# Fitting a nanobody to a helical face of a RelE/ParE toxin

How can one binder suit a surface that is both greasy and charged? The site on this type II toxin-antitoxin system RelE/ParE family toxin, from the Bacteroidota/Chlorobiota group, sets leucines and valines beside lysines, arginines and a glutamate. A binder must cover the hydrocarbon without burying charges unpaired.

Target sequence: MGMRIYWTQTALTNLEDIFEYYKLNTTLKVARKLVKEIVATTLLLQNRPKIGRKEELLHDRKLEYRFLVVRNYKIIYWTEDNYIKIATVFDTRQDPGEIEKTL

Starting nanobody: QVQLQESGGGLVQPGGSLRLSCAASGRIDDLSVTSWFRQAPGKEREFVAVANLGGGLRFYADSVQGRFTVSRDDAKNTVYLQMNSLKPEDTAVYYCAIKELSPSFTVEDYWGQGTQVTVSS

The predicted pose of the binder on its target:
């Protein structure tokens, strides 16, 4: 029951970067909890994938990108077949134009 | 391993209120996701609400938005669905479900057995 979650290589790299940053700048425990929180937030989507808001910076793309926010991160995703595909995990403290360059 | 039991259903007049409970047999992780679904006779099961218990995110089906609220009581390991301004079309068996991530990032999915809500004159 519910759609499956697929993490793109870009999104996995984003998670790894977040993990390494917090591991070095805080503790391993904090880094693991943050990554778990980001991944666990995607579970909100499995039975109702359209709860995320549409990403207006990408409204002109063929794919309909949506997002959820957790802390300072946007989890940007789209749906395809029986999958919720995580496109990127974007740090909202960075320039929003980076979203458009990536996607 | 978590077992869920819904309760609080019953017969209520249109415009009335009920509070459903979803009692868990063990601790519910703060990062868990609670969902409520309902199924009326002869219809497909439909989404009602989903919430991140520890993160403050709550989402509702359009048909119940503004009338239903998800909440929790950590001391009782219980999640609630407050249903106000009930309508005959809210008549259904209501189910709670909880999703958690294991330490290995595997999704664990738990379901209750359902509680009947009937809204009728």

All structures and binding outcomes here are computational predictions, not laboratory measurements. Numbering runs sequentially along each chain, without an antibody scheme.

Initially, the nanobody's CDR1 loop meets target Lys36, Glu37, Leu43 and Leu44. CDR2 rests on target Leu44 and Ile51, and CDR3 follows the target helix from Val35 to Leu43. Each mutant carries substitutions in the nanobody and is compared with the template, the best design so far.

## p.Leu31Arg/p.Glu100Leu

What happens when CDR1 gains a charge and CDR3 loses one?

Result: Predicted affinity falls sharply. Leu31 packs against target Lys36 and Glu37, whereas arginine keeps only Glu37, without forming a salt bridge. Leu100 loses the glutamate's faint contact with target Leu43. Arginine may sit poorly beside the positive lysine, but either substitution could be responsible.

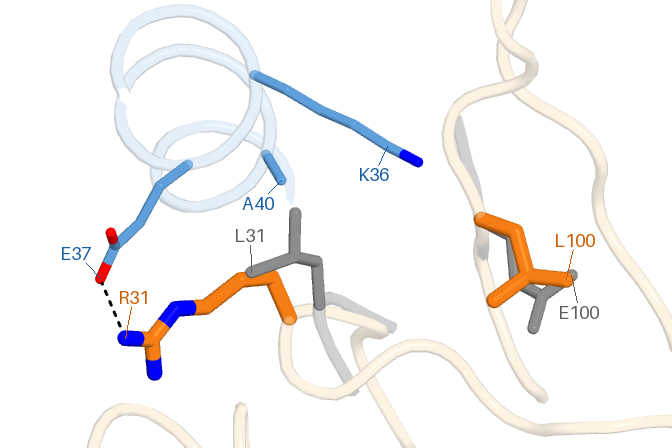
p.Leu31Arg/p.Glu100Leu near target Lys36, Glu37 and Ala40, with old side chains gray, new ones orange and target residues blue. Throughout, dashed lines are the polar contacts of just the one model drawn; the text goes by what most predictions agree on, which may be fewer bonds.

## p.Ser102Thr/p.Pro103Asp

What comes of changing two CDR3 residues that make no steady target contact?

Result: The mutant is predicted to bind better and becomes the template. Asp103 forms a salt bridge with target Lys36, Thr102 grazes that lysine, and the binder's Leu101 backbone now hydrogen-bonds to it. Charge pairing plausibly helps, although neither substitution is tested alone.

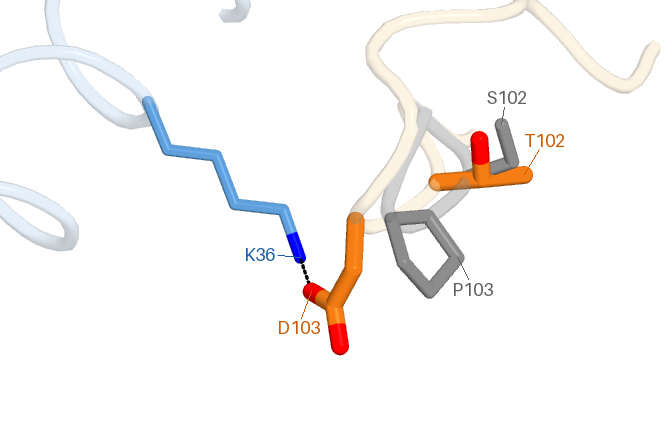
p.Ser102Thr/p.Pro103Asp beside target Lys36.

## p.Asp29Ser/p.Phe105Leu

How do smaller side chains fare in CDR1 and CDR3?

Result: Predicted affinity is about the same, so the template stays. Ser29 gives up the aspartate's salt bridge to target Lys36. Phe105 covers target Val35, Lys36 and Val39, while leucine reaches only the lysine. Neither the bridge nor the full ring appears essential here.

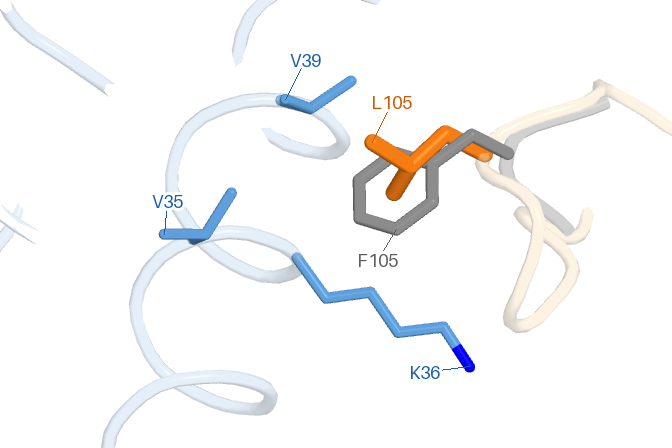
p.Phe105Leu with target Val35, Lys36 and Val39.

## p.Asp29Gln/p.Val33Leu

What is the effect of lengthening two CDR1 side chains?

Result: Predicted binding is much weaker. Gln29 loses the bridge to target Lys36, a loss tolerated in the previous mutant. Leu33 touches target Leu43 and Leu44 as valine does, but the binder's Lys99 leaves Leu43 and its Phe59 gains Leu44. This reshuffling suggests crowding at position 33, without proving it.

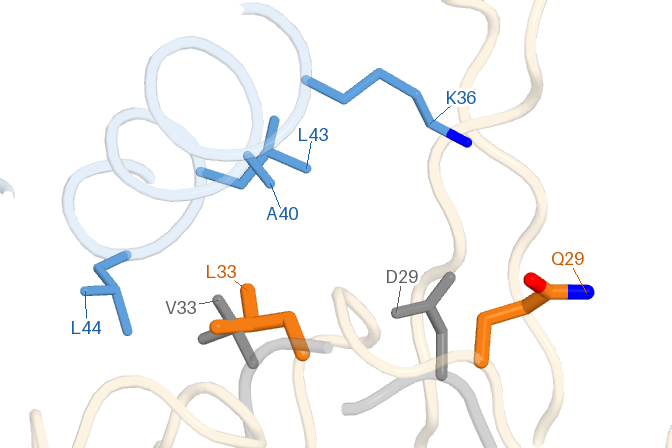
p.Asp29Gln/p.Val33Leu with target Lys36, Ala40, Leu43 and Leu44.

## p.Leu57Lys

How does lysine compare with leucine at this CDR2 position?

Result: Predicted binding is essentially unchanged, and the template is kept. Lysine preserves the packing on target Leu44, adds Thr41 and hydrogen-bonds to the target's Val69 backbone. Its hydrocarbon stem probably stands in for leucine, while the new bond may only repay the water its amine sheds.

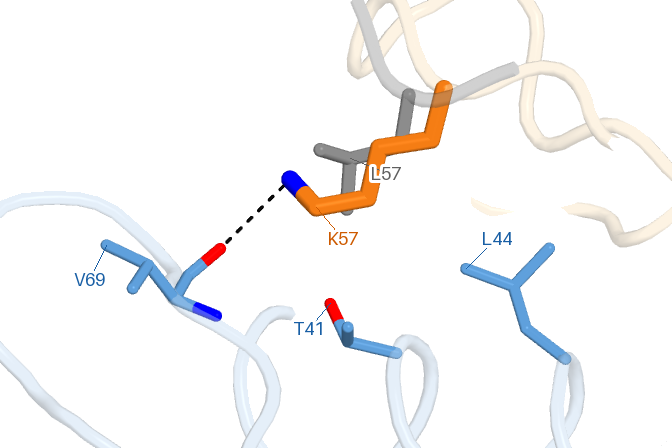
p.Leu57Lys with target Thr41, Leu44 and Val69.

## p.Gly55Ala/p.Asp103Pro

What follows from adding a methyl group in CDR2 and restoring proline in CDR3?

Result: Predicted affinity holds roughly level, and neither substitution is kept. Ala55 brushes target Glu37, Thr41 and Val70, where glycine has no steady contact. Target Lys36 loses both its bridge to binder position 103 and its bond to the binder's Leu101 backbone. Either alanine compensates, or Asp103 matters less than its contacts suggest.

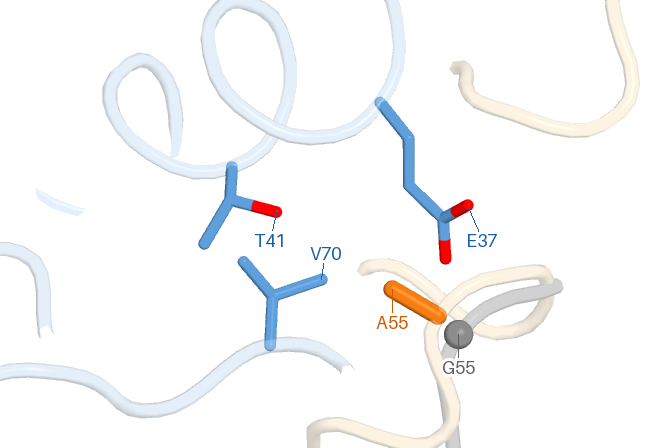
p.Gly55Ala near target Glu37, Thr41 and Val70.

## p.Asn52Leu

What does swapping an amide for hydrocarbon do in CDR2?

Result: The substitution is predicted to diminish binding. Asn52 rests on target Leu44, and leucine extends this to Ala40 and Thr41. However, the binder's Asp29 loses target Lys36, and its Val33 loses Leu44. A branched, wholly nonpolar side chain may unsettle neighbouring CDR1.

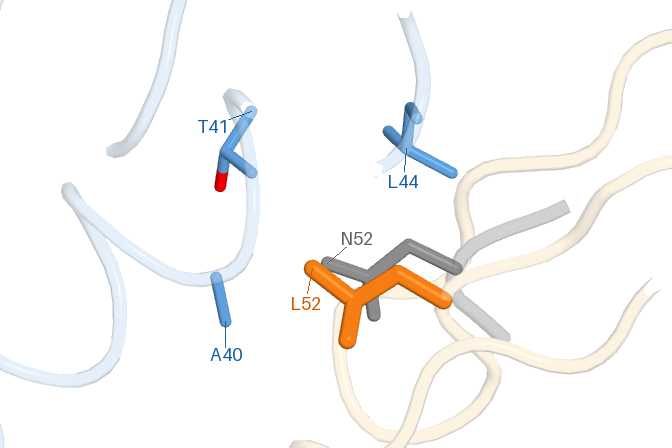
p.Asn52Leu with target Ala40, Thr41 and Leu44.

## p.Val33Met/p.Ala51Tyr

How does the design respond to larger residues in CDR1 and CDR2?

Result: Predicted affinity is far lower. In the template, Val33 lies against target Leu43 and Leu44, and Ala51 just reaches Leu44. The mutant yields no reliable binding arrangement, so its contacts cannot explain the outcome. Excess bulk at either position is one possibility.

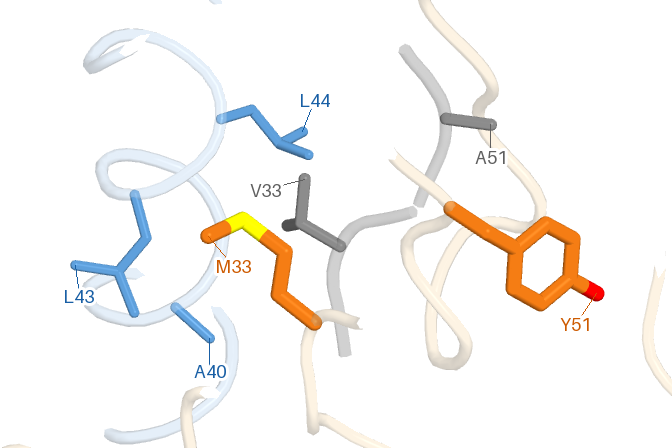
p.Val33Met/p.Ala51Tyr with target Ala40, Leu43 and Leu44.

## p.Leu31Trp

What difference does an indole ring make in CDR1?

Result: The mutant is predicted to bind about as well, leaving the template in place. Tryptophan trades leucine's packing on target Lys36 for Val70, and hydrogen-bonds to Glu37 while still packing against it. The binder's Asp29 loses its bridge to target Lys36. Gains and losses seem to cancel.

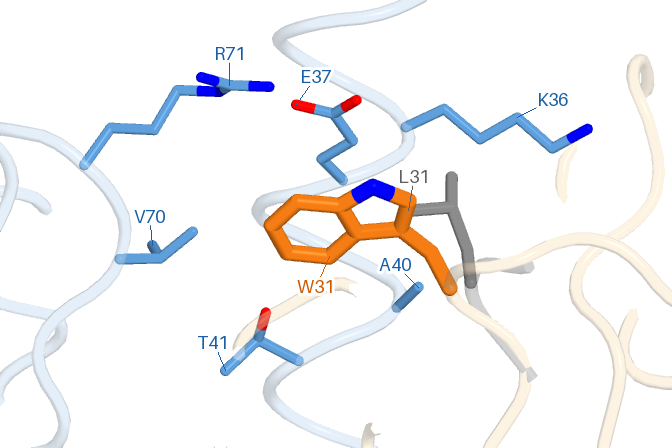
p.Leu31Trp among target Lys36, Glu37, Ala40, Thr41, Val70 and Arg71.

## p.Asp29Arg/p.Leu57Phe

What follows a charge reversal in CDR1 paired with a ring in CDR2?

Result: Predicted binding is weaker. Arg29 replaces the salt bridge with a positive charge close to target Lys36. Phe57 keeps target Leu44 and adds Thr41, much as the tolerated lysine does. Repulsion is therefore the likelier cause, though the ring is not cleared.

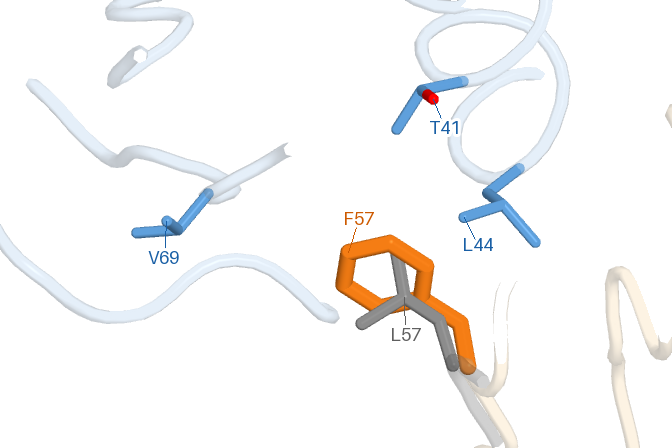
p.Leu57Phe with target Thr41, Leu44 and Val69.

## p.Asn52Lys

How does a long, charged side chain fare in place of this CDR2 asparagine?

Result: Predicted affinity barely moves, so the template stands. Like Leu52, lysine spreads from target Leu44 onto Ala40 and Thr41, but it also forms a salt bridge with Glu37. Flexibility and a paired charge may explain why it avoids leucine's penalty.

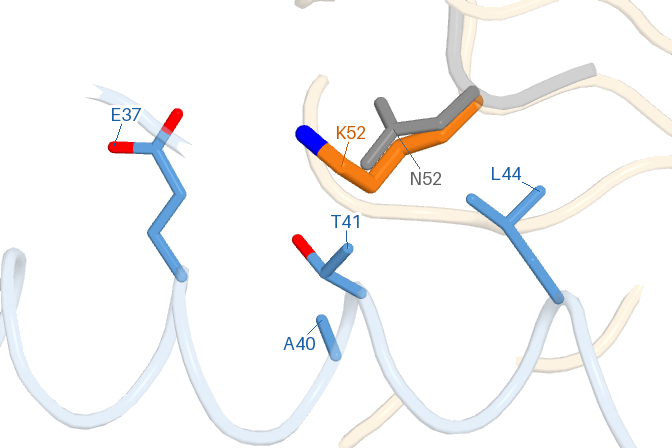
p.Asn52Lys with target Glu37, Ala40, Thr41 and Leu44.

## p.Leu101Tyr

What happens when an aromatic residue takes this CDR3 position against the helix?

Result: The mutant is predicted to bind much worse. Tyrosine keeps target Val39 and Ala40 and gains Leu43, but loses leucine's packing and backbone hydrogen bond with Lys36. The binder's Lys99 leaves target Leu43, and its Phe105 leaves Val35 and Lys36. The ring seems too large for the loop to stay seated.

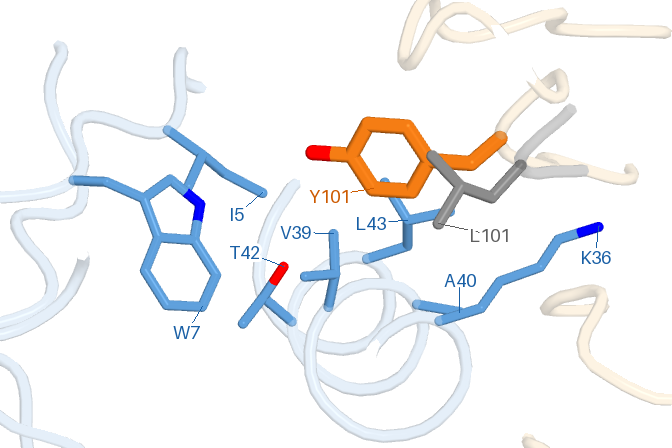
p.Leu101Tyr with target Ile5, Trp7, Lys36, Val39, Ala40, Thr42 and Leu43.

## p.Leu31Ile/p.Phe105Arg

What do a leucine isomer in CDR1 and a positive charge in CDR3 do together?

Result: Predicted affinity drops steeply. Ile31 retains leucine's contacts with target Lys36 and Glu37. Arg105 holds none of phenylalanine's contacts with target Val35, Lys36 and Val39, and the binder's Asp103 loses its bridge to Lys36. Arginine is the stronger suspect, as it suits neither valines nor a nearby lysine.

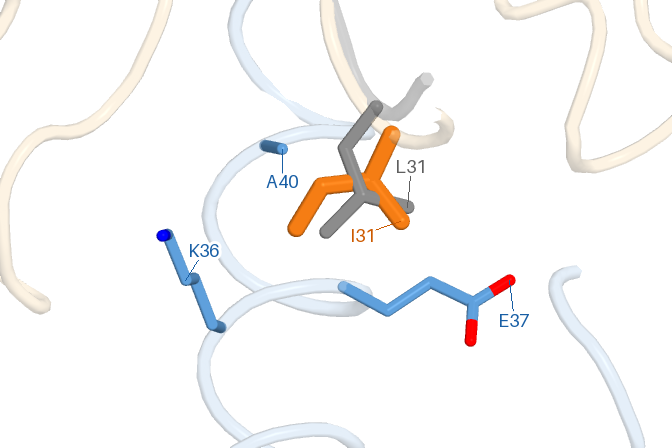
p.Leu31Ile with target Lys36, Glu37 and Ala40.

## p.Leu101Val

How does a shorter, branched residue behave at this CDR3 position?

Result: Predicted affinity rises, and this mutant becomes the template. Valine keeps leucine's packing on target Lys36, Val39 and Ala40, though the backbone hydrogen bond goes. The binder's Asp103 now also packs against and bridges to target Arg32, and framework Phe47 gains target Asn47. Binder Val33 loses target Leu44, and binder Phe105 loses target Val39. Taken with the tyrosine result, this suggests that a compact residue lets CDR3 settle more favorably.

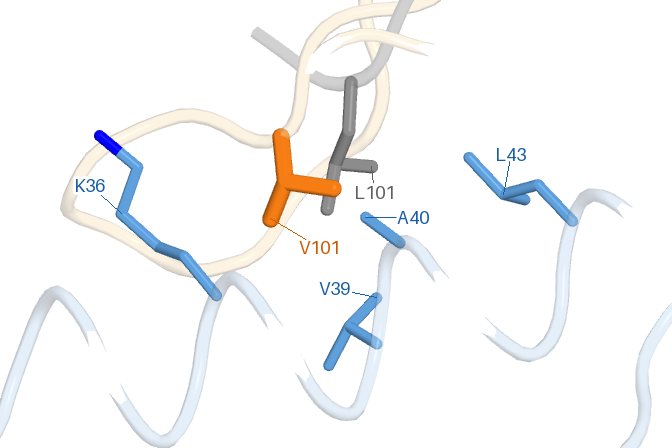
p.Leu101Val with target Lys36, Val39, Ala40 and Leu43.

## p.Asp30Glu

What does lengthening an acidic CDR1 side chain do?

Result: Predicted binding stays much the same, and the substitution is not kept. Asp30 has no steady target contact, while glutamate reaches target Lys33 and forms a salt bridge. Water probably competes well for this pair, leaving little net gain.

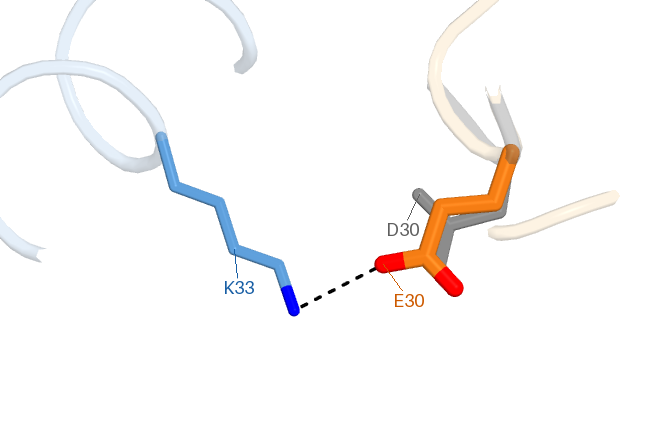
p.Asp30Glu beside target Lys33.

## p.Val107Leu

What is the effect of one extra carbon at this CDR3 position?

Result: Predicted affinity is lower, and the template remains. Both residues pack against target Leu43, but with leucine the binder's Asp103 loses its bridge to target Arg32. The longer side chain may nudge the loop out of position.

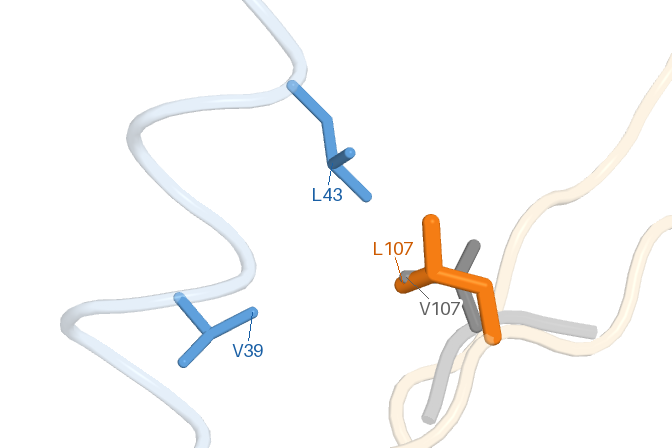
p.Val107Leu with target Val39 and Leu43.

## The final design

The best design carries p.Leu101Val/p.Ser102Thr/p.Pro103Asp, all in CDR3. It is predicted to bind far better than the starting nanobody, and its interface is modelled with confidence.

Final sequence: QVQLQESGGGLVQPGGSLRLSCAASGRIDDLSVTSWFRQAPGKEREFVAVANLGGGLRFYADSVQGRFTVSRDDAKNTVYLQMNSLKPEDTAVYYCAIKEVTDSFTVEDYWGQGTQVTVSS

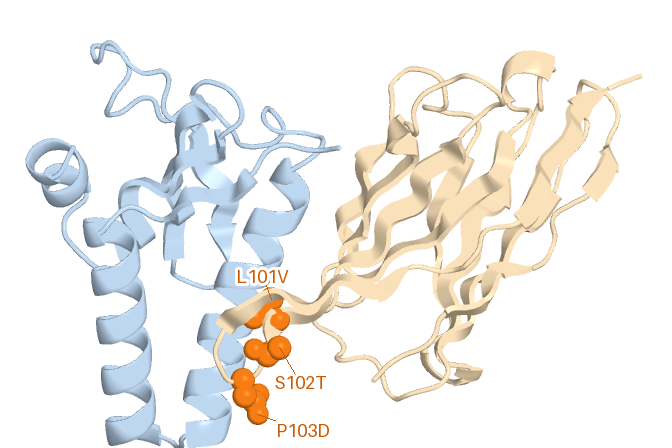
The whole final complex, with the target pale blue, the binder pale orange and side chains that differ from the start shown as orange spheres.

## What this target wants

The predictions favor compact hydrophobic side chains against the helix. Binder Val101 covers target Lys36, Val39 and Ala40, while binder Val33 and Val107 meet target Leu43. Larger residues fare worse at these positions, although position 33 is never changed alone. Binder Phe105 lies against target Phe19, Arg32, Val35 and Lys36, and appears to need nonpolar character.

Around target Arg32 and Lys36, the predictions favor an acid, supplied by binder Asp103 next to Thr102, with Asp29 also pairing with the lysine. No individual salt bridge proves essential. Arginine at binder position 29, 31 or 105 appears only in paired substitutions, each with weaker predicted binding.

Binder Val50, Asn52 and Leu57 cover target Leu44, and framework Phe37 and Phe47 meet target Asn47. Position 52 accepts asparagine or lysine better than leucine, 57 tolerates lysine, and 31 tolerates tryptophan. Overall, the predictions argue against extra bulk in the hydrophobic centre and against positive charge near target Lys36, and added contacts alone do not reliably raise predicted affinity.